# Designing a minibinder for a putative pre-16S rRNA nuclease

This site on the putative pre-16S rRNA nuclease from Bacteroidota posed a problem of mixed chemistry. Hydrophobic side chains lay among charged ones on its helices, beside a loop and strand with exposed backbone. A binder had to cover the greasy surface without burying polar groups unpartnered.

Target sequence: MGRIIAIDYGRKRTGIAATDILQMIANGVATVPSGEVVKYLSDYISREPVDLFVVGLRKQMNNEPSENMKYVEAFVTHLKRTIPSIPVTYYDERFTSVLAHKAMLEGGLKKKKRQDKGLVDEISAVIILQAYLESKKYQL

Starting 64-residue minibinder: MTLEEFKKRVRKRYEEAVKRGDLRFGKFATAAYIEFFLEPPFSREDFRELQDFMSILGEEAARQ

A model of the two together, with the target as the first chain:
């Protein structure tokens, strides 16, 4: 059994979270520049067994692609070509608690002068991963 | 507040949820991480320590 990796892909920075080997607990791993994510993940899987990449996805409320969505799709295309051995799935954030929780983090960031934006990115990835694990636990 | 005080608050909520029989660990952990970010500024080292603590609670939860 390998880890599940969640990716909160942004235009500039990407948050990464991973489960333990038993896929029970989600932890923040890193925030990396978005142009370096595929390289980072290639190195990560050389050291850790990974079963799945979960990529957070948010369309506009009218179901049209957002500007960010085209960057996510390009990233996923690159990821699949570089690491074809590990499946990639999207997690639609629009109708889950993830969207509300990210809004709370953004509100907190705006109120603080010195807040670590990388920490926000890692927590966002953890929230995606925990929501994903929750959805799988209760499918049965 | 200190990280130790925050961890005590989190453990108390964990124990209360276990006693009620309504612990959903993923939701519990998400709430704790959001509170961590929204409380007085904690460092990345504090976040790593909190994650270690949450892993201990998660292992306990698996035995519930």
């Amino acid at each position: 059994m390998g880890r599940i990796i969640a990716i909160d892909y942004g235009r500039k920075r990407t948050g990464i979270a991973a489960t333990d080997i038993l896929q029970m607990i989600a932890n923040g791993v890193a925030t990396v520049p978005s142009g370096e994510v595929v390289k980072y993940l290639s190195d990560y899987i050389s050291r850790e067994p990974v079963d799945l990449f979960v990529v957070g996805l948010r369309k506009q409320m009218n179901n049209e692609p957002s500007e960010n969505m085209k960057y996510v799709e390009a990233f996923v295309t690159h990821l699949k070509r570089t690491i074809p051995s590990i499946p990639v799935t999207y997690y639609d954030e629009r109708f889950t608690s993830v969207l509300a929780h990210k809004a709370m983090l953004e509100g907190g960031l705006k109120k603080k002068k010195r807040q670590d934006k990388g920490l926000v990115d890692e927590i966002s990835a953890v929230i995606i991963l925990q929501a994903y694990l929750e959805s799988k636990k209760y499918q049965l | 507040m200190t990280l130790e005080e925050f961890k005590k608050r989190v453990r108390k909520r964990y124990e209360e949820a276990v006693k009620r029989g309504d612990l959903r660990f993923g939701k519990f952990a998400t709430a704790a991480y959001i509170e961590f970010f929204l409380e007085p500024p904690f460092s990345r080292e504090d976040f790593r320590e909190l994650q270690d603590f949450m892993s201990i609670l998660g292992e306990e939860a698996a035995r519930q």

All structures and binding effects described here were computed, not measured. Each variant was built from and compared with the incumbent, the best design up to that point.

## The hydrophobic face and its rim

The first variant combined K27R in binder helix 2 with F47L in helix 3. K27 had grazed target E134, while F47 had rested against target L119 and I123. With both edits, the complex was predicted to form less readily. R27 added no firm contact, and L47 kept target L119 but lost I123. Reduced hydrophobic coverage was a plausible cause, though neither edit was tested alone.

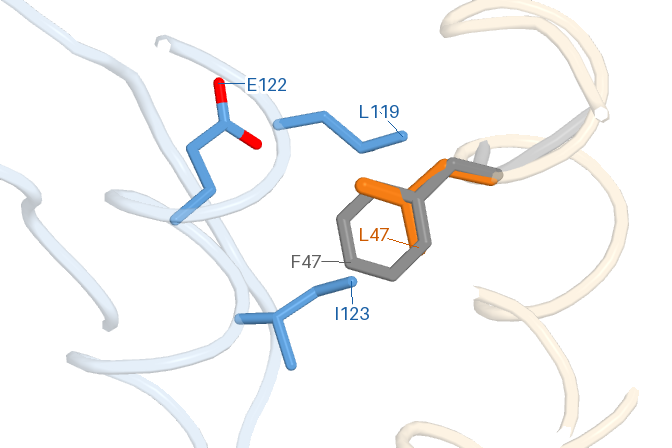
F47L near target L119, E122 and I123, with the old side chain gray, the new one orange and target residues blue. Here and below, any dashes link polar atoms that lie close in one sampled model; the discussion ignores those that don't recur across predictions.

G26R and F37V both fell in helix 2. G26 had scarcely reached target Q130 and E134, whereas F37 had nestled among target L105, G108, L109, Q115, V120 and I123. Incorporating both left predicted affinity about unchanged, so the starting design stayed. R26 formed a salt bridge with target E134 and packed around it, while V37 covered less of its patch. A gain may have offset a loss.

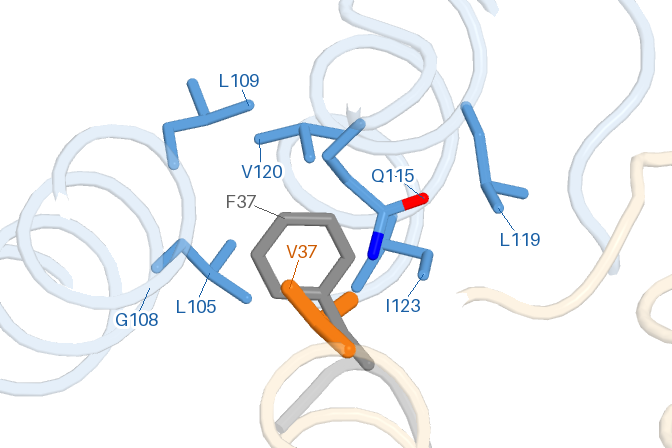
F37V among target L105, L109, Q115, V120 and I123.

G26Y replaced the same glycine, alongside S55N in helix 3, where serine had brushed target I25 and N27. With these edits, the binder appeared to bind more tightly in the prediction, and it became the incumbent. Y26 spread over target M24, Q130, L133, E134, Y138 and L140 and hydrogen-bonded to the M24 backbone. N55 met target I25 and hydrogen-bonded to N27. Either edit could have helped by filling unused space.

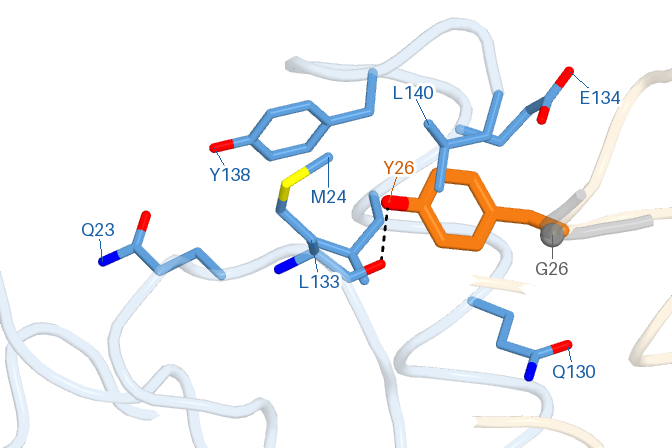
G26Y beside target M24, Q130, L133, E134, Y138 and L140.

K27G removed a lysine that now lay against target E134. It left an about equally good binder by prediction and was not kept. That contact faded and the pose shifted, bringing binder F25 onto target M24 and I25. The lysine seemed dispensable.

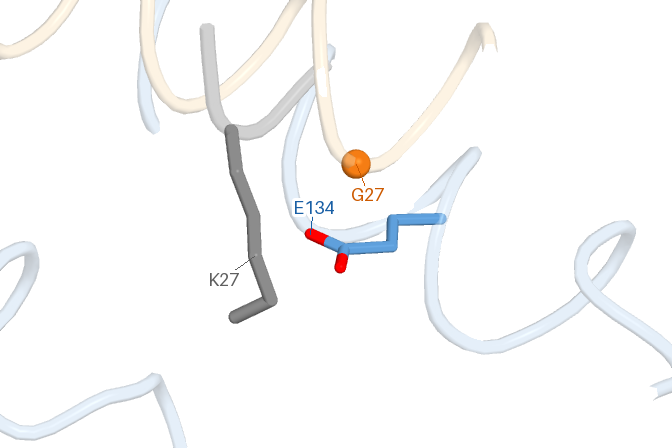
K27G beside target E134.

## The strand edge and helix 2

R48N and A62Q altered helix 3. R48 had formed a salt bridge with target E122 and hydrogen bonds to the backbone of target G28 and V29, while A62 had skimmed target M24 and L140. Engagement was predicted to be preserved, and the incumbent stood. N48 held no steady contact, but Q62 reached target M24. Either the arginine's bonds were worth little after the cost of shedding water, or new packing compensated.

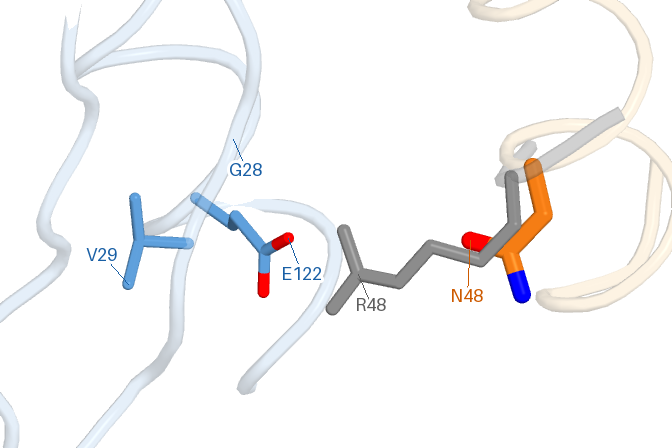
R48N near target G28, V29 and E122.

Y26N shortened the tyrosine spanning target M24, L133 and their neighbors, and F42S replaced a loop residue with no steady target partner. With this pair, the target was expected to be held more weakly. In a shifted pose, N26 reached only target L133 and E134, and S42 grazed target L119. The smaller footprint at binder position 26 offered a likely explanation, though F42S may have contributed.

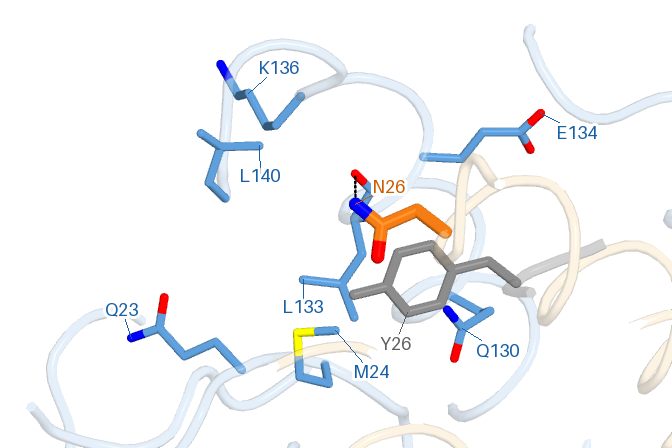
Y26N near target M24, Q130, L133 and E134.

L23G changed a loop leucine without steady target contact, and Y33E changed a helix 2 tyrosine that had leaned on target V126. The complex was predicted to form far less readily. No reliable pose emerged, so contacts could not explain the result. Burying a carboxylate beside valine would be costly, but the glycine might also have loosened the binder's fold.

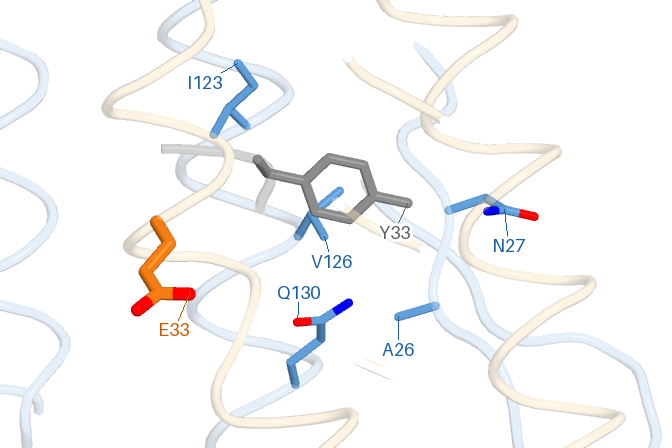
Y33E, laid onto the earlier design's pose, near target A26, I123, V126 and Q130.

R24H replaced a loop arginine salt-bridged to target E134, and Q51S replaced a helix 3 glutamine that touched target N27 and hydrogen-bonded to the G28 backbone. Incorporating them reduced predicted affinity. H24 only brushed target L140, and S51 only brushed target N27. Both were probably too short to keep the original polar bonds, and either loss could have mattered.

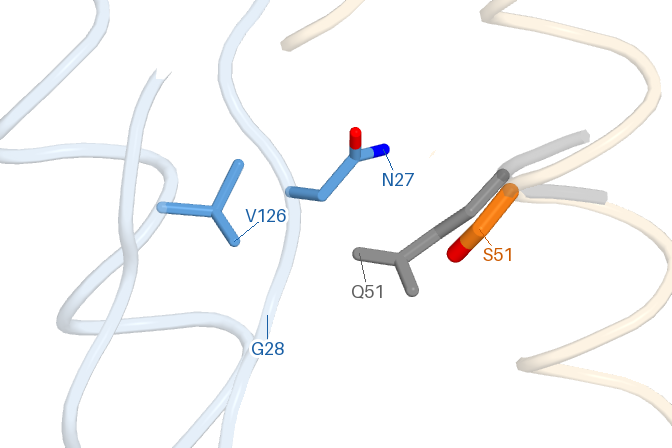
Q51S beside target N27, G28 and V126.

## Around the target's M24 loop

G58I and E59F added hydrophobic bulk to helix 3, where G58 had lightly touched target L140 and E59 target I25. The modelled binder appeared to bind less tightly. I58 settled on target M24 and I25, and F59 on target D20 and M24, while binder F25 and Y26 lost contacts. The same losses had been tolerated with K27G, so they did not explain the decline.

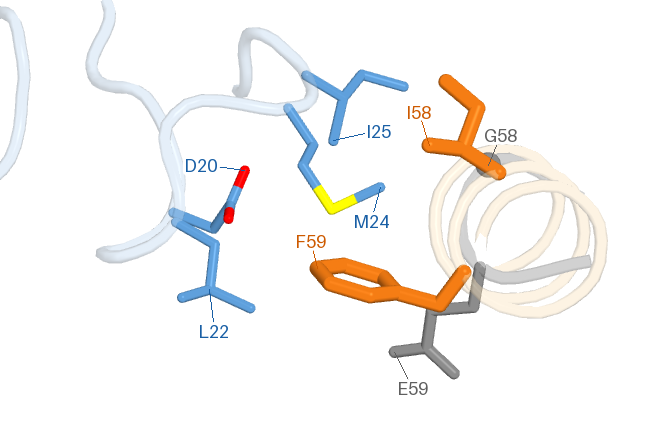
G58I and E59F near target D20, L22, M24 and I25.

Y26R exchanged the ring lying across target M24, L133 and E134 for a long, charged side chain. It left a binder predicted to be about as good, and tyrosine was retained. R26 covered much the same surface and added a salt bridge to target E134. Reach therefore seemed to matter more here than aromaticity.

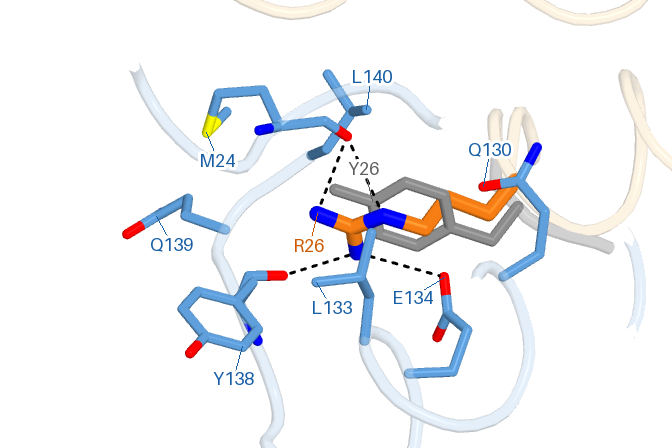
Y26R beside target M24, Q130, L133, E134 and Y138.

F25I replaced a helix 2 phenylalanine resting on target L140. Engagement was predicted to be severely impaired. The isoleucine lay against target M24 and I25, while binder Y26 lost its hold on target M24 and L133. The phenyl ring may have helped position its neighbor, and β-branched isoleucine may have fitted this part of the helix poorly.

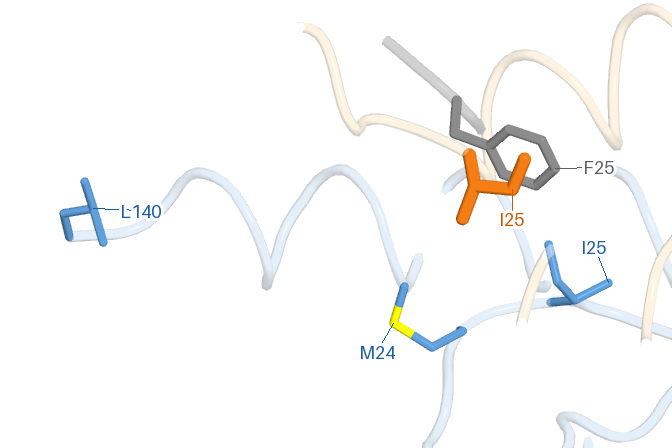
Binder F25I near target M24, I25 and L140.

## The target's helices and charged flank

S43N changed a loop serine that had no lasting target contact. The target was expected to be held about equally tightly, and the edit was dropped. N43 merely grazed target L119 in a shifted pose, consistent with a peripheral position.

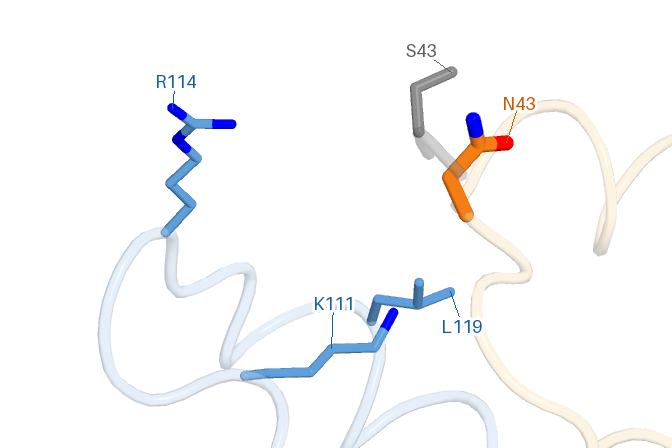
S43N near target K111, R114 and L119.

T30L replaced a helix 2 threonine that had touched target H101 and I127 and hydrogen-bonded to target Q130. The complex was predicted to form more readily, making this variant the incumbent. The pose shifted, with L30 against target Q130 and A131, and binder F25 against target M24 and I25. Leucine's nonpolar reach and stronger helix preference plausibly outweighed the lost hydrogen bonds.

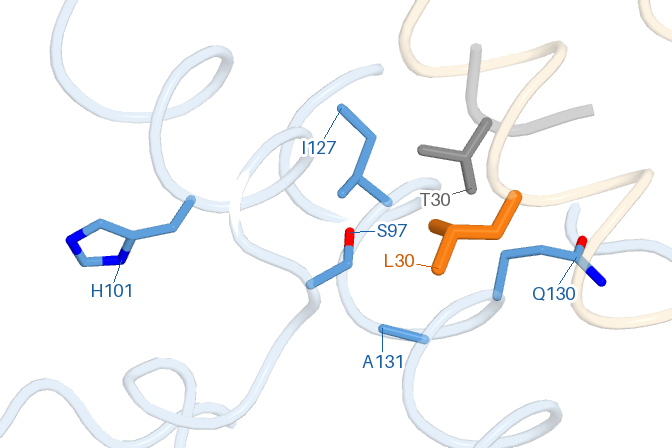
T30L among target S97, H101, I127, Q130 and A131.

R44N and Q51L came together in helix 3. R44 had formed salt bridges with target D116 and E122 and touched L119, while Q51 had bonded to the target G28 backbone. Incorporating both sharply reduced predicted affinity, and the binder could not be placed with confidence. Asparagine lacks arginine's charge and leucine's side chain cannot hydrogen-bond, so either edit may have removed an anchor.

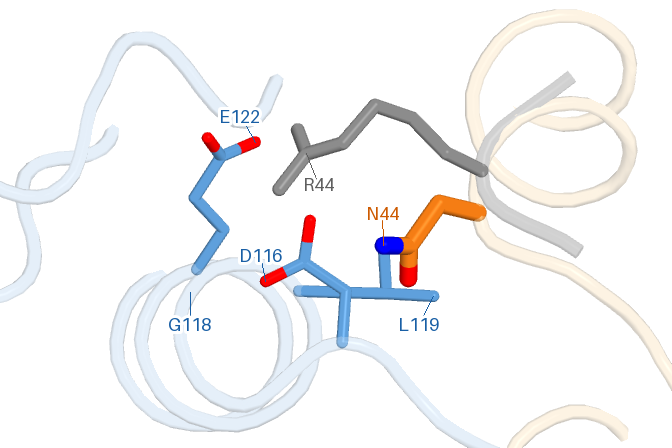
R44N, laid onto the earlier design's pose, near target D116, G118, L119 and E122.

A31I enlarged a helix 2 alanine with no steady target partner. In the model, the binder appeared to bind about as tightly, and the incumbent remained. I31 also found no partner, which probably explained the indifference.

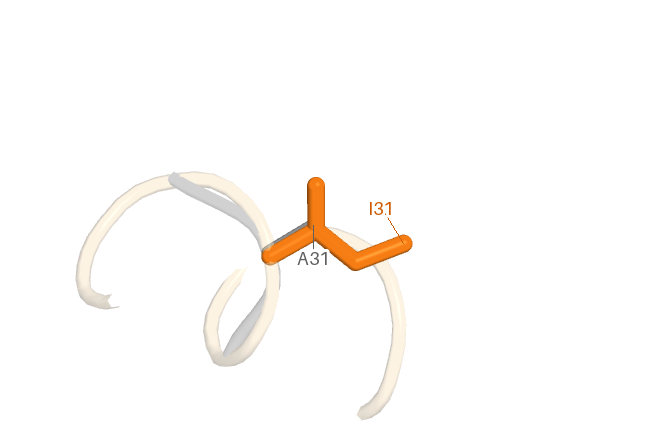
A31I, with no target residue close enough to be drawn.

L38R in helix 2 was paired with P41D in the following loop. L38 had contacted target A103, and P41 target R114. The pair left a stronger binder by prediction and was carried forward. As the pose shifted, R38 lay against target L105, and D41 just reached target K111 and K112. Binder I34 gained target H101 and I127, and binder F37 gained target L105. Better seating of helix 2 or attraction to the lysines could have helped, but neither edit was isolated.

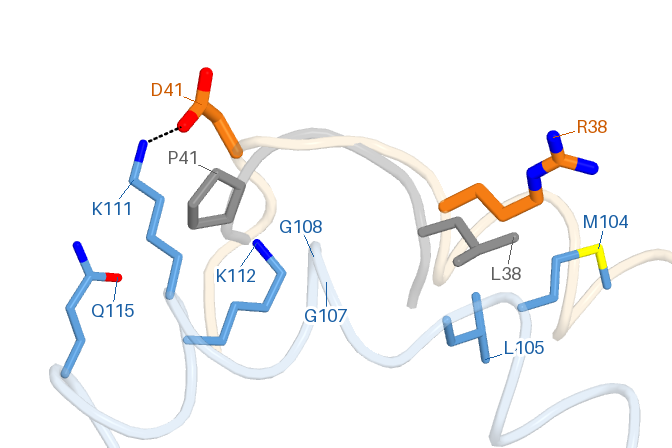
L38R and P41D near target M104, L105, K111, K112 and Q115.

A61M lengthened a helix 3 alanine at the fringe of target M24. Engagement was predicted to be preserved, and the edit was not adopted. M61 packed against target M24 while binder A62 lost that contact, apparently an even exchange.

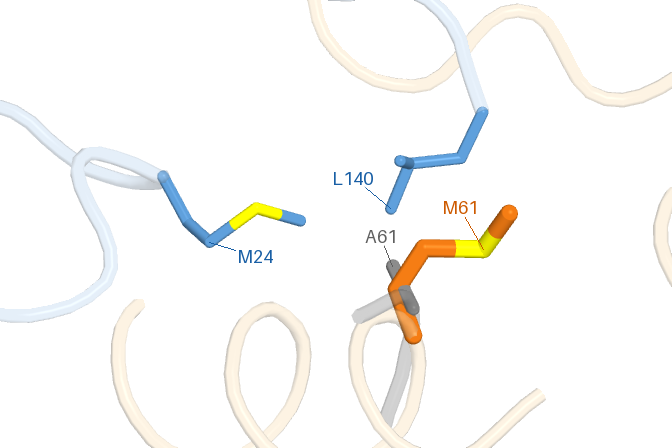
A61M beside target M24 and L140.

## The whole interface

The best design carried G26Y, T30L, L38R, P41D and S55N. It was predicted to bind far better than the start, with a confidently modelled interface.

Final sequence: MTLEEFKKRVRKRYEEAVKRGDLRFYKFALAAYIEFFREPDFSREDFRELQDFMNILGEEAARQ

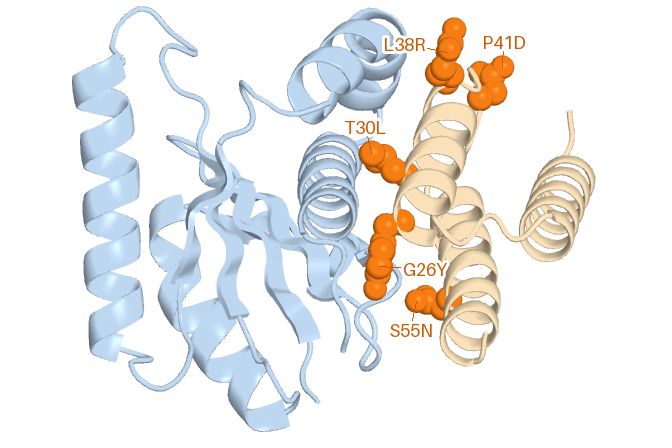
The final complex, with the target pale blue, the binder pale orange and side chains that differ from the start as orange spheres.

The predictions favored a broad, largely hydrophobic face on binder helix 2. Single edits supported phenylalanine over isoleucine at position 25, leucine over threonine at 30, and either tyrosine or arginine at 26, reaching target L133 and E134. Binder Y33, I34, F37 and, from helix 3, F47 covered the patch around target L105, I123, V126 and I127.

Around that face, the favored designs kept binder R44 against target D116 and E122, and the amides Q51 and N55 along the target strand. They also retained binder R24 and gained R38 with D41, though all these polar preferences rested on paired edits. Binder positions 27, 31, 43, 48, 61 and 62 tolerated substitution. The predictions argued against hydrophobic bulk at 58 and 59 together and, with the same caution about pairs, against shrinking 26 or 47, placing an acid at 33, or giving up the charge and polar reach of 24, 44 and 51.